# Reading a helical interface: a minibinder for a Bacillus aspartate phosphatase

A phenylalanine sits among the helices of this site, offering a binder its flat, nonpolar ring. Tyrosines and aliphatic side chains surround it, with charged residues farther out. The target is a response regulator aspartate phosphatase from Bacillus proteolyticus, possibly just one domain of it.

Target sequence: MKRERIERGINICKQLGIEEYLHHFRILQALNDNVVASKLEIIILEGIEYFEKQEISEYTKEYQEQLAHKYFEEKNYLKSCEYFELSRKKNIFKKGDLNEETPS

The starting binder has 72 residues in three helices: MEEALAELLDEDDLSEDELEERFRRFRARWERRLLRRMRRRALREIQKRGSDVDEESEKLIELYDLAPDIAQ

All structures and binding effects here are computed, and however plausible, none has been measured.

Initially, binder helix 1 lies by the target's Phe72 and Phe84, helix 2 runs past its Tyr21 and Tyr59, and helix 3 covers its Ile12 and Leu16. Helices 2 and 3 both reach that phenylalanine, target Phe25. Every substitution is in the binder, and each variant is built on and compared with the reference, the best design so far.

## F23Y/R27G/E62T

In helix 2, binder Phe23 rests against target His69, and Arg27 hydrogen-bonds to the backbone of target Leu31. In helix 3, binder Glu62 touches target Ile12 and forms a salt bridge with target Arg8.

The predicted effect on binding is a large impairment, and no reliable complex emerges. Glycine tends to destabilize helices and threonine cannot form the salt bridge, but these possible costs cannot be separated.

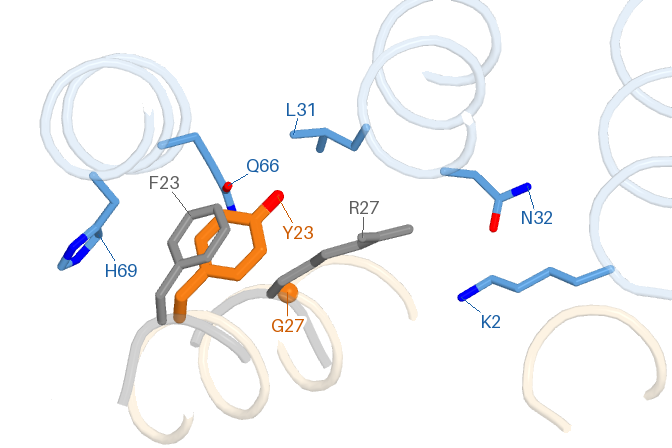
F23Y and R27G near target Leu31, Gln66 and His69, with old side chains gray, new ones orange and target residues blue. These views use one predicted model apiece and draw its polar contacts as dashes; the description keeps to bonds found in a majority of the models.

## R37Q

Binder Arg37, in helix 2, lies against target Tyr21, forms a salt bridge with target Glu58 and hydrogen-bonds to target Tyr59.

This variant looks like a long step backward in predicted binding, with its placement left uncertain. Glutamine is shorter and neutral, so this single substitution suggests that arginine's reach and charge both matter here.

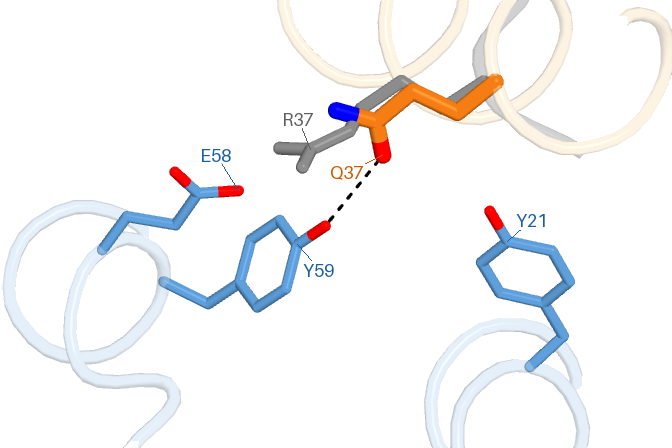
R37Q with target Tyr21, Glu58 and Tyr59.

## L8F/M38F/L60I

Each substitution is in a different helix. Binder Leu8 touches the target's Phe72 and Phe84, Met38 its Tyr21 and Phe25, and Leu60 its Leu16.

The prediction classes this variant as strongly affinity-reducing, without a dependable binding geometry. All the new residues are hydrophobic, so shape may be the problem, though no single position can be blamed.

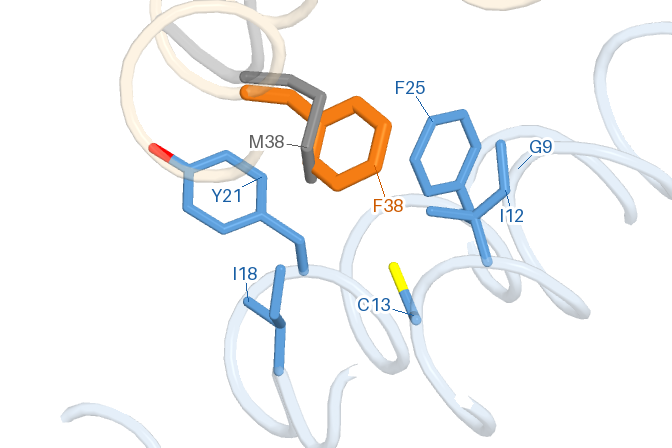
M38F among target residues including Ile12, Tyr21 and Phe25.

## L34I

Binder Leu34, midway along helix 2, contacts the target's Tyr21 and His24.

Introduce L34I and you get an improvement in predicted binding. Ile34 keeps target His24 and trades Tyr21 for Tyr59. Elsewhere, binder Phe23 gains target Phe84, while helix 1 loses a contact with target Cys81 and a salt bridge to target Arg88. The two side chains are isomers, so branching nearer the backbone probably fits these rings better. This variant becomes the reference.

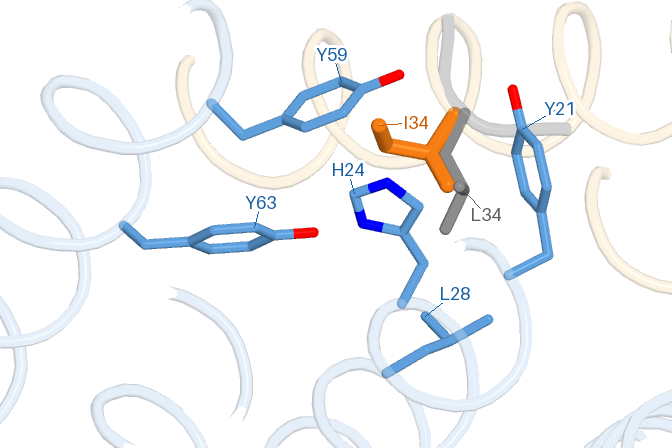
L34I with target Tyr21, His24, Leu28, Tyr59 and Tyr63.

## E11R/R27K/R41W

Binder Glu11, in helix 1, only grazes target Arg88. In helix 2, Arg27 hydrogen-bonds to the target's Leu31 backbone, and Arg41 lies against its Ile18 and Tyr21.

For binding, this combination is a probable impairment. Trp41 keeps the same neighbors, but Arg11 brings positive charge beside target Arg88, and Lys27 touches target Leu31 without the hydrogen bond. Binder Arg37 also loses target Tyr21. Repulsion and the missing bond are both plausible costs.

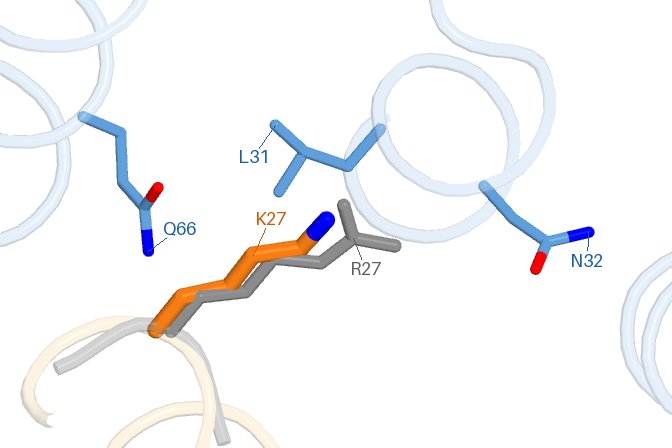
R27K with target Leu31, Asn32 and Gln66.

## L8M/R33A/K59N

Binder Leu8 now touches target Phe84, and Arg33, in helix 2, pairs with target Glu62. Lys59, in helix 3, lies along the target's Gln15 and Leu16, hydrogen-bonding to the former.

Predicted binding looks much poorer, and the model cannot place the binder with confidence. Alanine forfeits a salt bridge and asparagine offers less nonpolar surface than lysine, either of which could contribute.

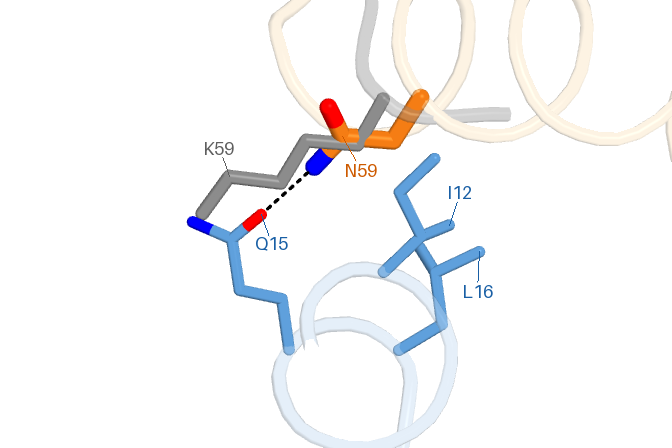
K59N with target Ile12, Gln15 and Leu16.

## D12V/F26R/A71L

Binder Asp12, in helix 1, and Ala71, in helix 3, have no steady partners. Phe26, in helix 2, lies against the target's Glu62, Glu65, Gln66 and His69.

This variant is classed as affinity-enhancing in the prediction. Val12 reaches target Phe84, Arg26 forms salt bridges with target Glu62 and Glu65, and Leu71 still makes no lasting contact. A nonpolar group beside a ring and a cation beside carboxylates both make chemical sense, although neither is tested alone. All three substitutions enter the reference.

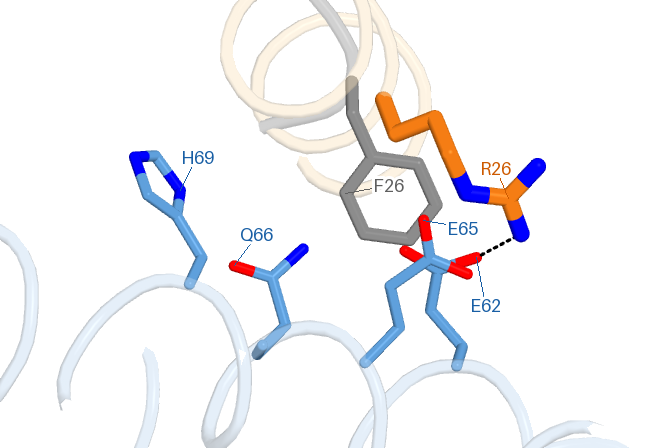
F26R with target Glu62, Glu65, Gln66 and His69.

## E56A

Binder Glu56, in helix 3, leans on target Leu16.

Make this substitution and you get no real shift in predicted binding. Ala56 only brushes the leucine, suggesting that this contact contributes little. The reference keeps Glu56.

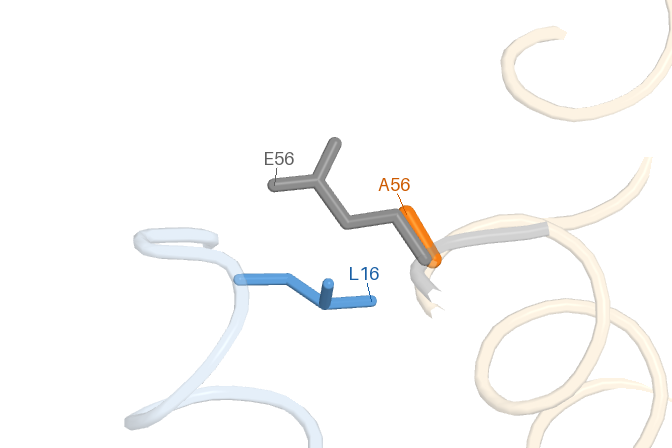
E56A beside target Leu16.

## L35F

Binder Leu35, in helix 2, sits against target Phe25.

L35F probably impairs binding, and by a wide margin. Phe35 still touches target Phe25, while binder Trp30 leaves the target's Ile27, Leu28 and Leu31 and gains its Tyr59. Binder Arg22 also approaches the like-charged target Arg88. The larger ring may disturb how helix 2 sits, but the contacts do not clearly explain so large a decline.

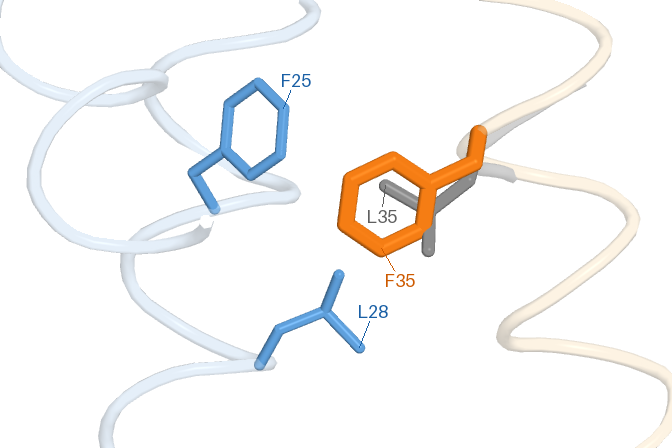
L35F with target Phe25 and Leu28.

## L63R

Binder Leu63, in helix 3, nestles against the target's Ile12, Cys13 and Phe25.

The L63R variant looks like a major setback for predicted binding, and it yields no trustworthy complex. A long, charged side chain probably suits neither the size nor the nonpolar character of this patch.

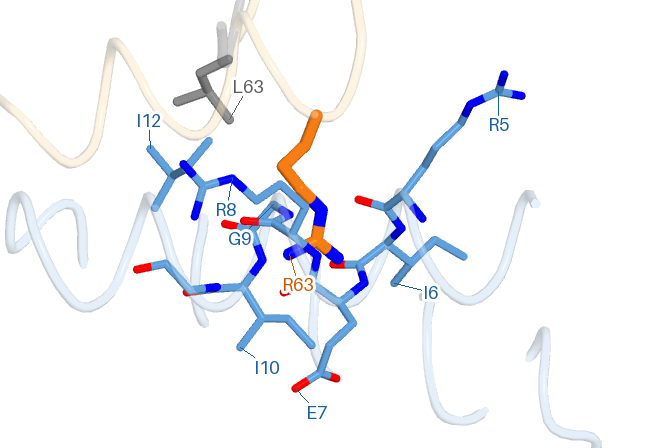
L63R laid onto the earlier design's pose, with target residues including Arg5, Arg8, Gly9 and Ile12.

## L63Y

The same leucine, facing target Ile12, Cys13 and Phe25, now becomes aromatic.

The computed classification is sharply affinity-reducing, again without a settled pose. Tyrosine is uncharged, so charge cannot account for both results. The space more likely calls for a compact, fully nonpolar side chain.

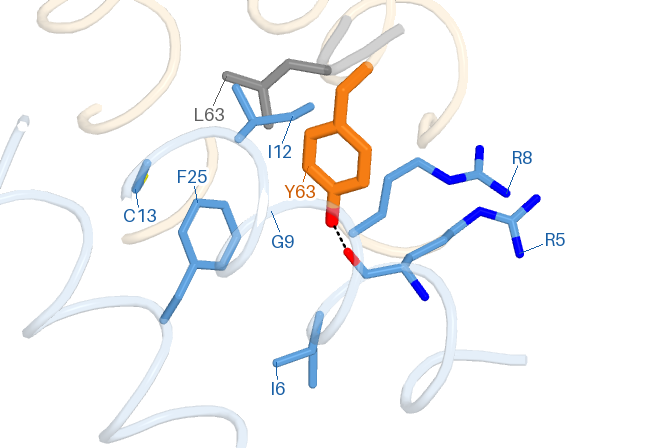
L63Y with target residues including Gly9, Ile12, Cys13 and Phe25.

## F23L/R27K/L35R

All three positions lie in helix 2. Binder Phe23 contacts the target's His69 and Phe72, Arg27 now hydrogen-bonds to its Gln66 and His69, and Leu35 touches its Phe25.

Combine these substitutions and predicted binding falls steeply, leaving the docking unresolved. Putting a charge against target Phe25 is a likely cost. R27K has now appeared in two weaker predictions, but never by itself.

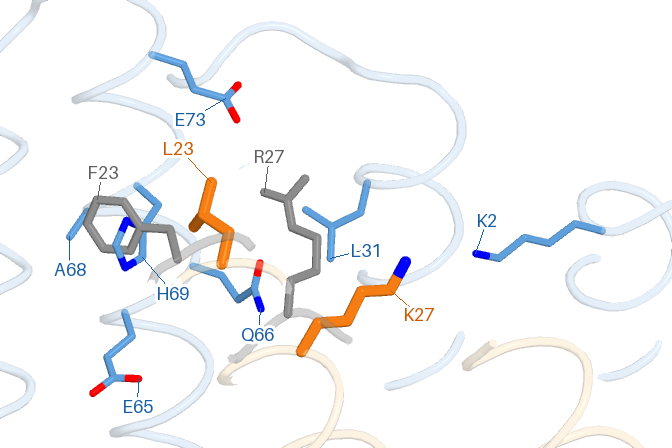
F23L and R27K with target residues including Leu31, Gln66, His69 and Glu73.

## A4F/M38W

Binder Ala4, in helix 1, tucks against the target's Tyr77 and Leu78, while Met38 meets its Tyr21 and Phe25.

The pair is a probable severe impairment to binding, with no convincing arrangement of the chains. Both substitutions add bulk where contact already exists, so crowding at either site is plausible.

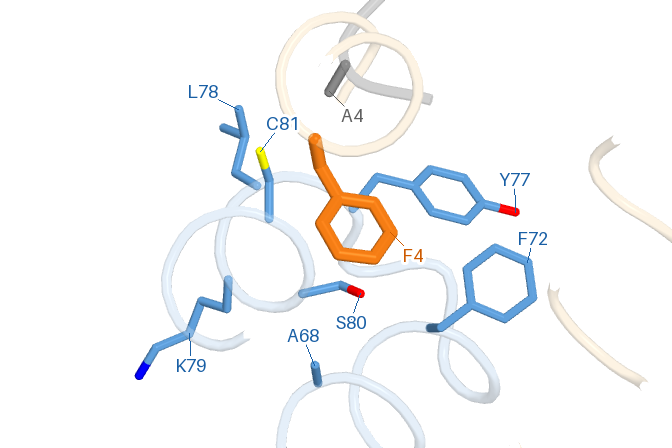
A4F laid onto the earlier design's pose, with target residues including Phe72, Tyr77, Leu78 and Cys81.

## R26Y/I70Q

Binder Arg26 bridges the target's Glu62 and Glu65. Ile70, near the end of helix 3, touches its Lys2, Arg5, Ile6 and Phe25.

This variant looks far weaker in the prediction, and its position is uncertain. Tyrosine gives up the salt bridges, but earlier references accommodate an aromatic residue at position 26. That casts suspicion on polar Gln70, without isolating it.

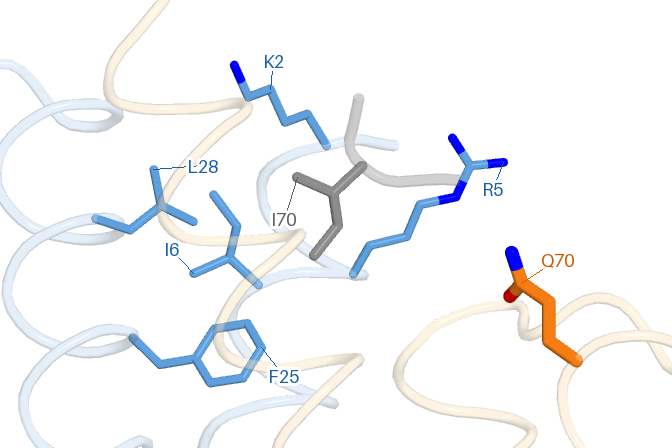
I70Q laid onto the earlier design's pose, with target Lys2, Arg5, Ile6, Phe25 and Leu28.

## R41D/K59L

Binder Arg41 now forms a salt bridge with target Glu20 and touches target Tyr21. Lys59 hydrogen-bonds to target Gln15 and lies along target Leu16.

The prediction places this pair in the affinity-enhancing class. Asp41 gives up the salt bridge but hydrogen-bonds to target Tyr21. Leu59 loses its hydrogen bond and spans the target's Ile12, Gln15 and Leu16, plausibly covering that largely nonpolar surface better. Either could supply the gain. Binder Trp30 changes partners as it does with L35F, so that shift alone is unlikely to explain the earlier decline. Both substitutions join the reference.

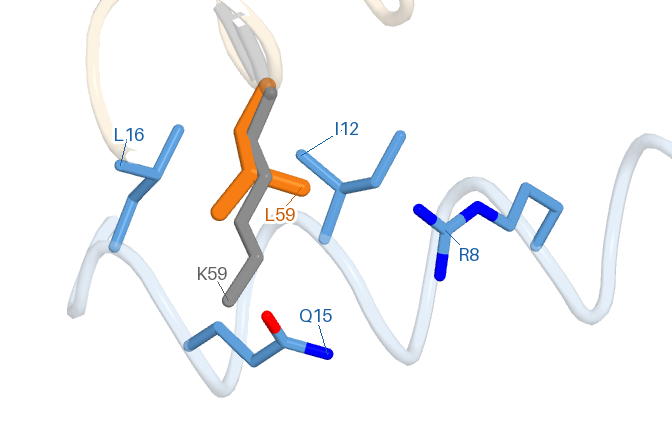
K59L with target Arg8, Ile12, Gln15 and Leu16.

## W30L/E56N/L63A

Binder Trp30, in helix 2, contacts the target's Tyr59, Glu62 and Tyr63, hydrogen-bonding to the last. Glu56 touches target Leu16, and Leu63 touches target Ile12 and Phe25.

Introduce this set and you get a large decline in predicted binding. The binder shifts, and helix 1 loses contacts with target Tyr77 and Leu78. Leu30 lacks both the hydrogen bond and the Tyr59 contact, Asn56 retains target Leu16, and Ala63 scarcely reaches target Ile12. Since position 56 tolerates alanine, the smaller side chains at 30 and 63 are the likelier causes.

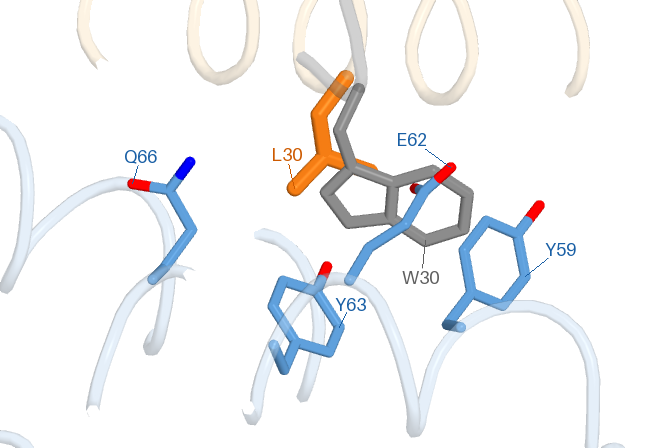
W30L with target Tyr59, Glu62, Tyr63 and Gln66.

## The final design

The best design carries D12V/F26R/L34I/R41D/K59L/A71L. Its interface is confidently modelled, and its predicted binding is far better than that of the start.

Final sequence: MEEALAELLDEVDLSEDELEERFRRRRARWERRILRRMRRDALREIQKRGSDVDEESELLIELYDLAPDILQ

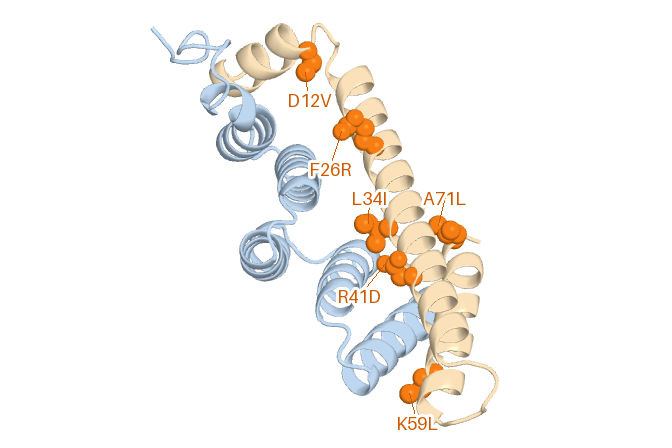
The whole final complex, with the target pale blue, the binder pale orange and side chains that differ from the start as orange spheres.

## What this target wants from a binder

The predictions favor well-fitted nonpolar side chains around target Phe25: binder Leu35, Met38, Leu63 and Ile70. They also favor isoleucine at binder position 34, between target His24 and Tyr59, and arginine at 37, facing target Glu58. Single substitutions support the choices at 34, 35, 37 and 63.

Evidence from combined substitutions favors binder Arg26 by target Glu62 and Glu65, Arg27 by His69 and Glu73, Trp30 by Tyr59 and Tyr63, Asp41 by Tyr21, and Leu59 over Ile12 and Leu16. Along the target's Phe72, Tyr77 and Phe84, the favored design presents nonpolar Ala4, Leu8, Val12 and Phe23. Binder position 56 appears more forgiving.

The predictions disfavor aromatic bulk at binder positions 35 and 63, arginine at 63 and glutamine at 37. Less certainly, they argue against rings at 38, polar groups facing target Phe25, added positive charge beside target Arg88, and smaller side chains at 30 and 63.